# Side-chain changes in a nanobody against a Vibrio STAS/SEC14 domain-containing protein

Our target was a STAS/SEC14 domain-containing protein from Vibrio, or possibly one domain of it: MITHGITIGLERTDNEVFVSIKAIGKLTHDDYKRLVPMLDSVLEKVEDPKVRVLFDATDFQGWELRAAWDDLKIGISHGSVFDKVALLGSHKWQDVAAKVSNWFMNGEVRSFHEQDEALKWLLS

We started from this nanobody: QLQLVESGGGLVQAGGSMRLSCAASRNIDGYRLGWHRQAPGKQRELVAKILGTRISYADSVKGRFTISRDNTKNTVYLQMNSLKVEDTAVYYCAANLLLGETVYWGQGTQVTVSS

In silico complex, binder last:
Amino acid sequence: MITHGITIGLERTDNEVFVSIKAIGKLTHDDYKRLVPMLDSVLEKVEDPKVRVLFDATDFQGWELRAAWDDLKIGISHGSVFDKVALLGSHKWQDVAAKVSNWFMNGEVRSFHEQDEALKWLLS
Amino acid sequence: QLQLVESGGGLVQAGGSMRLSCAASRNIDGYRLGWHRQAPGKQRELVAKILGTRISYADSVKGRFTISRDNTKNTVYLQMNSLKVEDTAVYYCAANLLLGETVYWGQGTQVTVSS
Repeated sequence: MITHGITIGLERTDNEVFVSIKAIGKLTHDDYKRLVPMLDSVLEKVEDPKVRVLFDATDFQGWELRAAWDDLKIGISHGSVFDKVALLGSHKWQDVAAKVSNWFMNGEVRSFHEQDEALKWLLS
Repeated sequence: QLQLVESGGGLVQAGGSMRLSCAASRNIDGYRLGWHRQAPGKQRELVAKILGTRISYADSVKGRFTISRDNTKNTVYLQMNSLKVEDTAVYYCAANLLLGETVYWGQGTQVTVSS
């Protein structure tokens, strides 16, 4: 069992792509350095799709080197591919929601406490 | 834990129809649901799957089988028409959460198509 890190999963259907990003523990600088290349690799072969993201923060405990995470530029690299971003968690959301919204520039971002509701929205 | 229970199998003549049901023990919103089948001596194969409104079928059943779901009853269905002897198999319901790793399986229901 990992004590910190980011895992990324992907599932494709036709021209839709579903991505899970799970943040666990206190995220380190190494976690930051891995995230964008992993996501870029996943999205490299996708041509003008709808990308829907589950950002799972239920085991998230904070940021190491917060300033580096403020500068994360996921949305700039991929433009308007992001359609929906579901933020799943049970903690105070202001900092996390602000960062996630900034990372995914064109997508609609919604917060959820229950995984079933988040996934239902992502599928709608 | 998600539990799945299949029903509706049995004996049917070629050309006939049958509907399978798979009842889930909890809410199935957010799950990919599917039907697989395994004929004697063969490997289990996907027959149909549904994720939200997204549906796909194996080529061997297209136009004959229809998968559907009723989320208010936590149930997925397989309507099988124009049945052939080669459709004889144990049919299994399967489910996994969108972006999840665990696949849940039912115990299976036998479908036997006689000529």

Let's begin with the site, numbering each chain sequentially rather than by an antibody scheme. The target's strands supplied L10, E11, T13, E16, F18, V19, S20, R52 and L54, among others, while a helix supplied Q115, D116, L119, K120 and L123. All three of the nanobody's binding loops, the CDRs, reached this surface.

Every structure and outcome here was predicted by computer, and none was measured. Each trial ranked a variant against the best so far, which I'll call the working design.

## L97I

We began in CDR3, where isoleucine replaced a leucine lying against the target's Q115 and L119. Predicted binding improved, and L97I entered the working design. Isoleucine touched the same residues, so the contacts did not explain the gain. Perhaps branching next to the backbone suited the loop's shape.

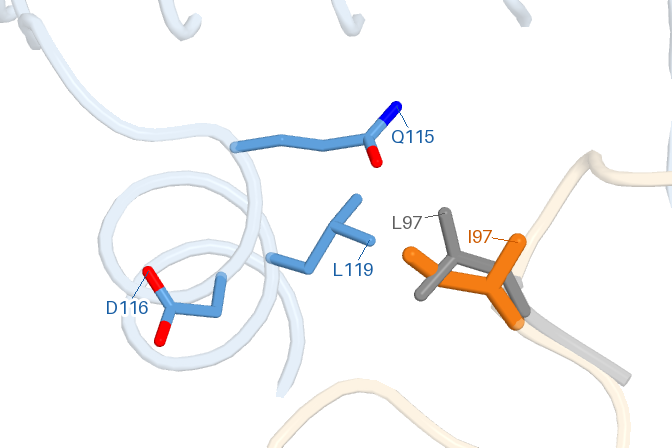
L97I beside target Q115, D116 and L119, with the old side chain gray, the new one orange and the target's residues blue. Throughout, dashed lines are the polar contacts of just the one model drawn; only those that persist from model to model count as bonds in the text.

## L99V

Nearby, binder L99 touched the target's L10, E11, F18, V19, S20 and L54, with a backbone hydrogen bond to E11. Changing it to valine greatly reduced predicted binding, so leucine stayed. The variant could not be placed reliably on the target. Plausibly, a shorter side chain could not reach across these strands.

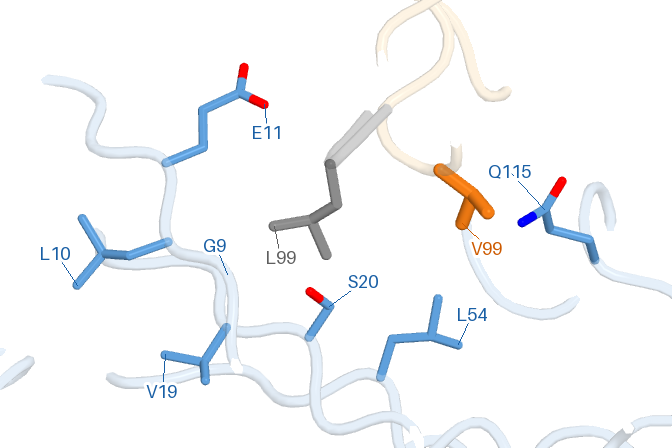
L99V laid onto the working design's pose, near target L10, E11, V19, S20 and L54.

## L98M

Methionine next replaced binder L98, which rested on the target's F18, L119 and L123. This change was expected to reduce affinity sharply and was dropped. Methionine kept those partners, although binder L99 lost contact with target L10. Hydrophobicity alone seemed insufficient, and leucine's branched shape may have helped seat the loop.

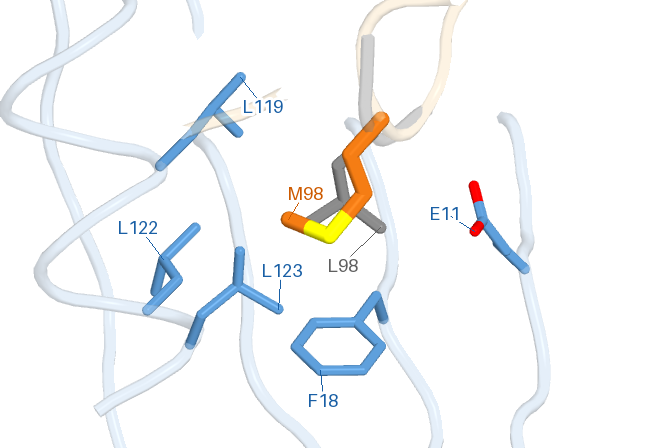
L98M with target F18, L119 and L123.

## G30V

In CDR1, valine replaced G30, which only grazed the target's L119 and L123. Predicted binding improved, and we carried G30V forward. Valine settled against target L119, K120 and L123, while binder R54 gained contact with target T13. The added side chain probably covered helix surface that glycine had left open.

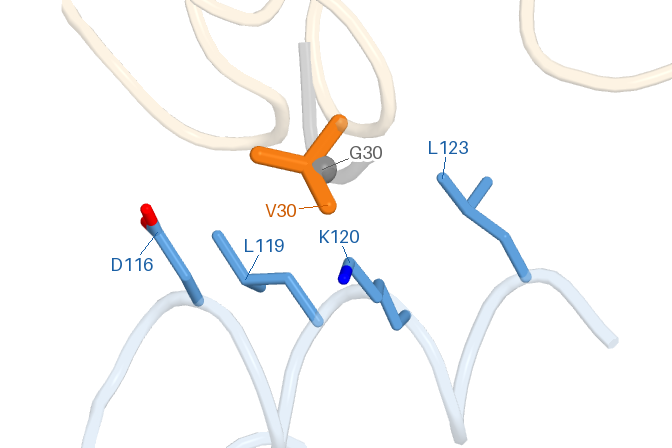
G30V with target D116, L119, K120 and L123.

## N96R

Back in CDR3, N96 had no consistent partner on the target. Its change to arginine was expected to enhance affinity, and N96R joined L97I and G30V in the working design. Arginine formed a salt bridge with target E11, likely because it supplied the reach and positive charge that asparagine lacked.

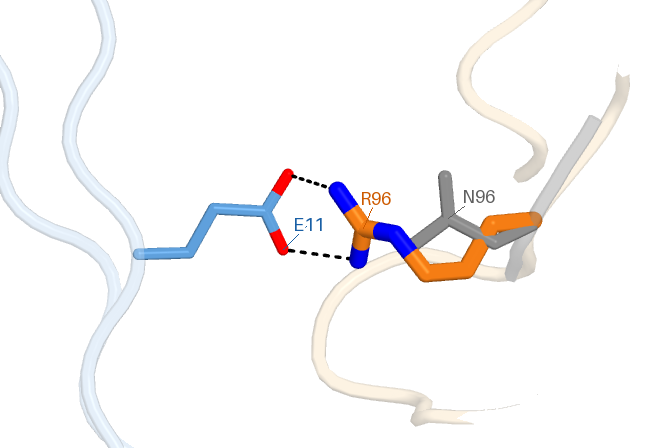
N96R with target E11.

## V30T

What about a hydroxyl at binder position 30? Threonine replaced the valine resting on target L119, K120 and L123. Predicted binding was essentially unchanged, and we kept valine. Threonine touched target D116, L119 and K120 and hydrogen-bonded to D116, which may have offset the lost contact with L123.

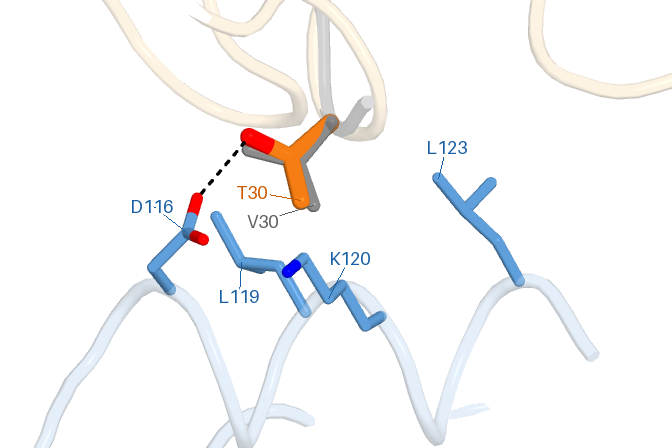
V30T with target D116, L119, K120 and L123.

## I55T

In CDR2, threonine replaced I55, which made no lasting contact with the target. Predicted affinity stayed about level, and isoleucine remained. Threonine found no partner either, suggesting that this position lay outside the interface.

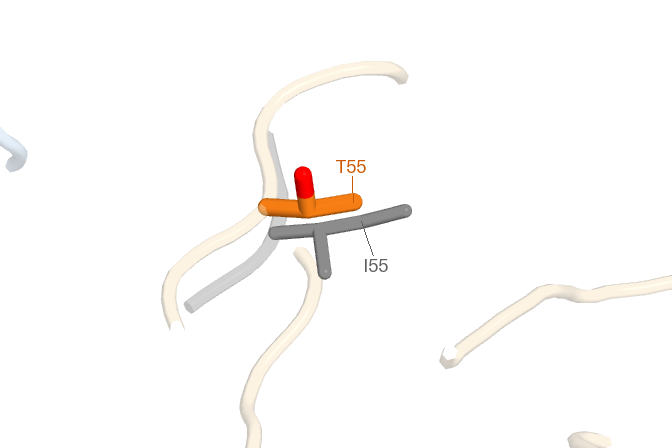
I55T, with no target residue near enough to be drawn.

## I97V

We returned to binder I97, by then resting on target L119, and shortened it to valine. Predicted binding was about the same, so isoleucine stayed. Valine only brushed target Q115 and L119. Since both side chains branch next to the backbone, that shape may have mattered more than close packing.

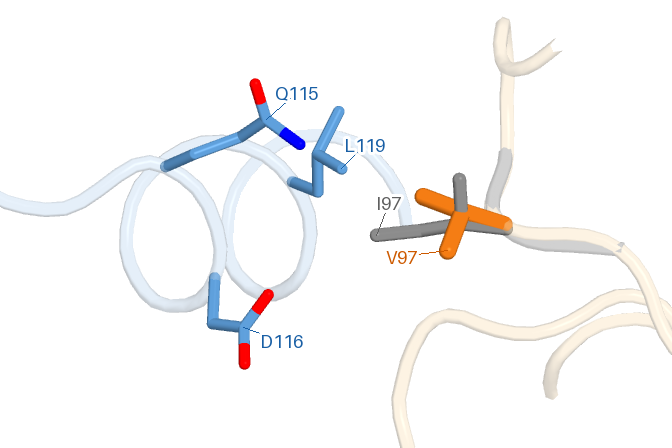
I97V with target Q115, D116 and L119.

## R54L

Binder R54 touched the target's T13, E16 and L123, forming a salt bridge with E16 and a hydrogen bond to the L123 backbone. It also sat near the like charge of target R52. Changing it to leucine reduced predicted binding, and we kept arginine. Leucine still lay against T13 and E16, but losing the polar bonds apparently outweighed any relief from repulsion.

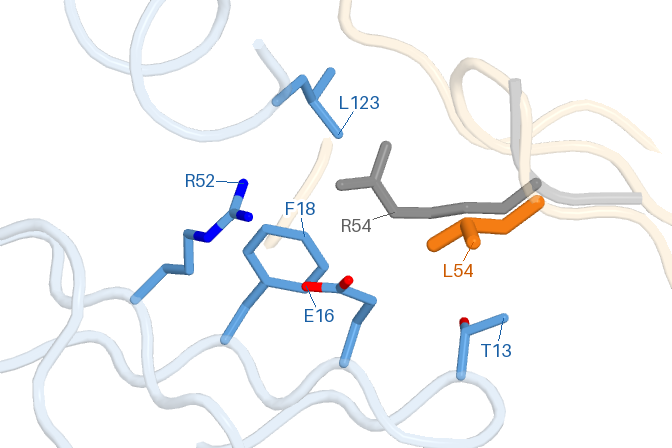
R54L with target T13, E16, R52 and L123.

## L99S

Here serine replaced binder L99, which spanned the target's L10, F18, V19, S20 and L54. The change was expected to reduce affinity and was set aside. Serine hydrogen-bonded to target Q115 instead, and the interface rearranged. Binder K49 engaged target E11 and R12, and binder R54 met target F18, while binder D29, R32 and L98 lost links to target K120, T13 and L123, respectively. As with valine, the result suggested that leucine anchored the loop on the strands.

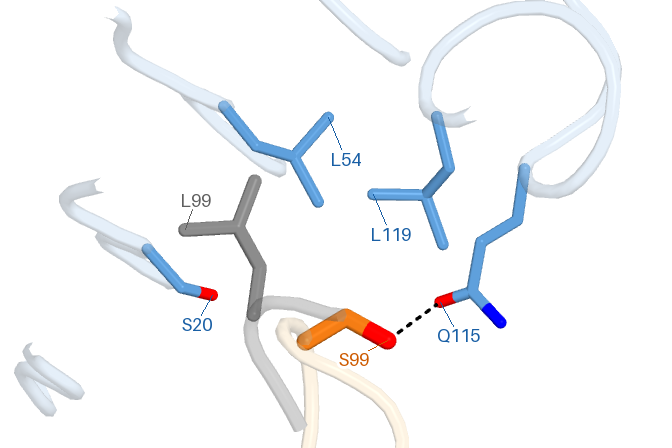
L99S with the earlier binder laid onto the new pose, near target S20, L54, Q115 and L119.

## L98N

Asparagine then replaced binder L98 against the target's F18, L119 and L123. Predicted binding was greatly reduced, and leucine stayed. No dependable model of the complex emerged. A polar amide probably suited this oily patch poorly, and together with methionine it pointed to a need for both leucine's shape and its chemistry.

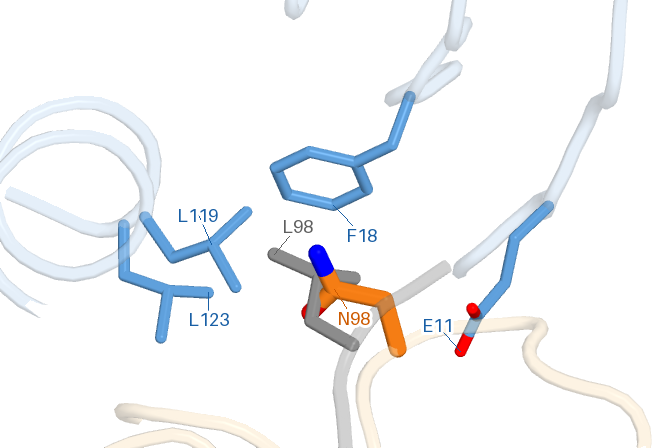
L98N laid onto the working design's pose, near target F18, L119 and L123.

## R32K

In CDR1, R32 formed a salt bridge with target E11 and a hydrogen bond with target T13. With lysine there, predicted binding was effectively unchanged, and we retained arginine. Lysine preserved the salt bridge, so the bond to T13 appeared dispensable.

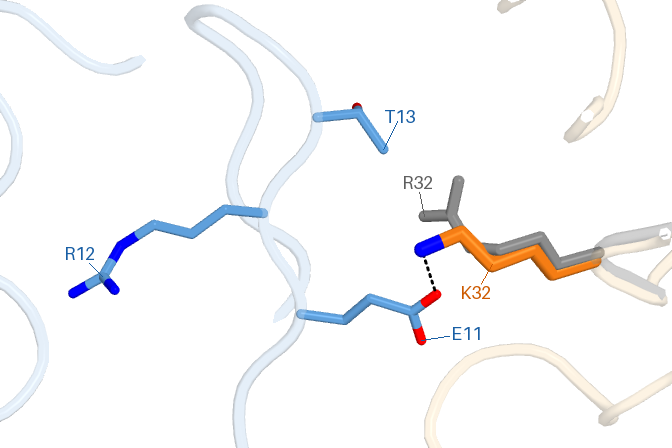
R32K with target E11, R12 and T13.

## R54K

The same change came next at binder R54, the partner of target T13, E16 and L123. Predicted binding was reduced, and the working design stood. Lysine barely reached T13 and E16, and binder R32 lost its hydrogen bond to T13. Positive charge alone seemed unable to replace the bonds that arginine made.

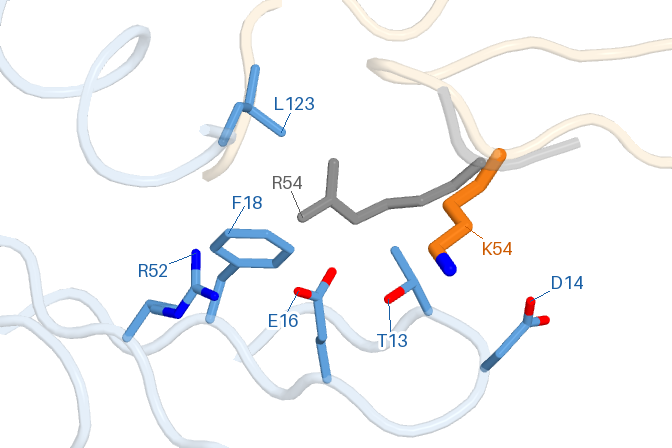
R54K with target T13, E16, R52 and L123.

## D29Y

Tyrosine replaced D29 of CDR1, which lay against target K120 and formed a salt bridge with it. Expected affinity hardly moved, so aspartate remained. Tyrosine leaned on target K120 and L123, perhaps trading the charge pair for packing of similar value.

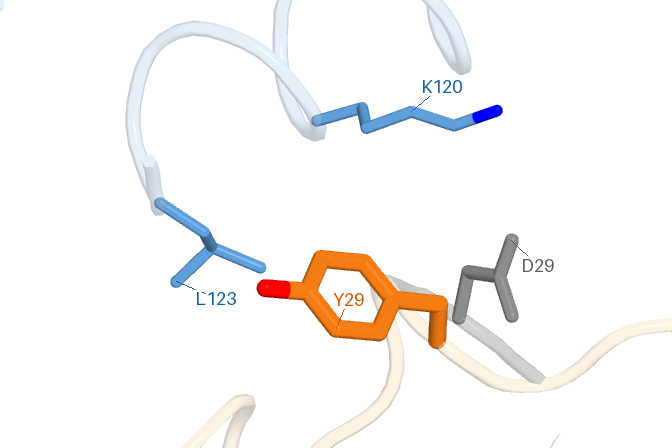
D29Y with target K120 and L123.

## L51G

In CDR2, L51 touched target L123, and a change to glycine removed its side chain. Predicted binding fell steeply, and we kept leucine. The variant had no trustworthy placement on the target. Glycine may have left a gap beside L123 or loosened the nanobody's own structure.

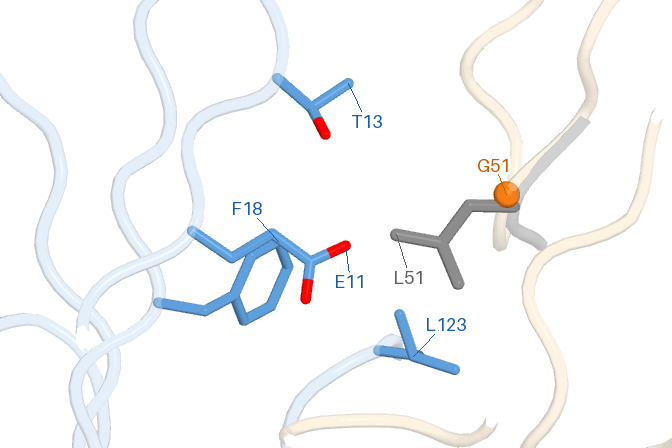
L51G laid onto the working design's pose, near target E11, T13, F18 and L123.

## R54N

Asparagine took its turn at binder position 54, where arginine engaged target T13, E16 and L123. Predicted binding was roughly unchanged, and arginine stayed. Asparagine touched T13 and hydrogen-bonded to E16. Elsewhere, binder L98 gained contact with target E11, and binder R32 lost its bond to T13. A polar bond to E16, which neither leucine nor lysine made, seemed to be what counted.

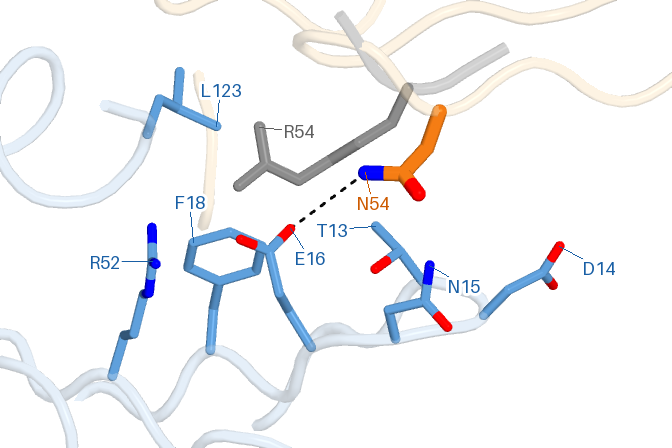
R54N with target T13, E16, R52 and L123.

## R32N

Asparagine also replaced binder R32, which bonded to target E11 and T13. The change was expected to leave affinity much as it was, and we did not keep it. Asparagine hydrogen-bonded to E11. A neutral partner apparently sufficed, possibly because binder R96 already paired with that charge.

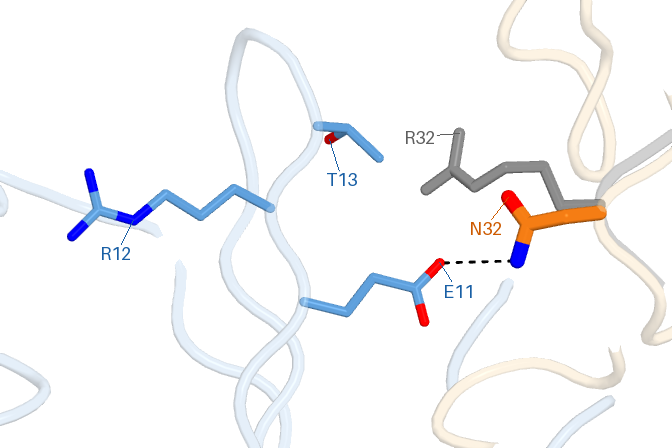
R32N with target E11, R12 and T13.

## G30V/N96R/L97I

The best design overall carried G30V/N96R/L97I. Its predicted binding was greatly improved over the start, and its interface was modelled with confidence.

Its sequence was: QLQLVESGGGLVQAGGSMRLSCAASRNIDVYRLGWHRQAPGKQRELVAKILGTRISYADSVKGRFTISRDNTKNTVYLQMNSLKVEDTAVYYCAARILLGETVYWGQGTQVTVSS

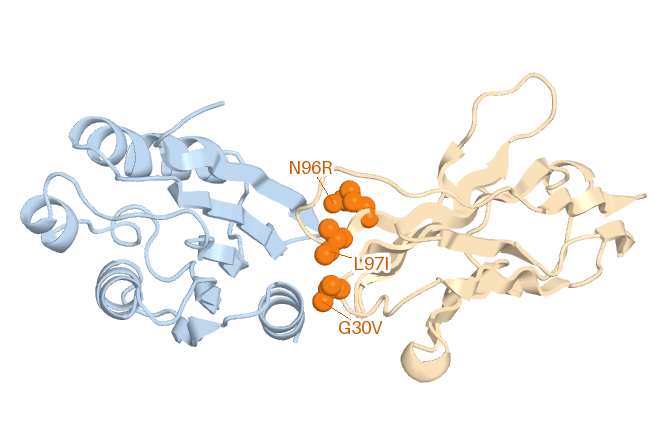
The whole final complex, with the target pale blue, the binder pale orange and the G30V/N96R/L97I side chains as orange spheres.

So what did this target want from a binder? Above all, the predictions favored a hydrophobic center of leucines: binder L99 on the target's strands, binder L98 on target F18, L119 and L123, and binder L51 against target L123. Along the helix, they favored side chains branched next to the backbone, with valine or threonine at binder position 30 and isoleucine or valine at 97.

Around that center, they favored polar partners for the target's glutamates. Target E11 was served by arginine at binder position 96 and by arginine, lysine or asparagine at 32. Target E16 was served by arginine or asparagine at binder position 54. The binder also tolerated tyrosine at 29 and threonine at 55.

The changes to avoid, by these predictions, were shortening binder L99, swapping L98 for a flexible or polar residue, stripping L51 of its side chain, and putting leucine or lysine at 54. Even chemically conservative changes were costly to predicted binding at some of these positions, so similarity to the old residue was an unreliable guide.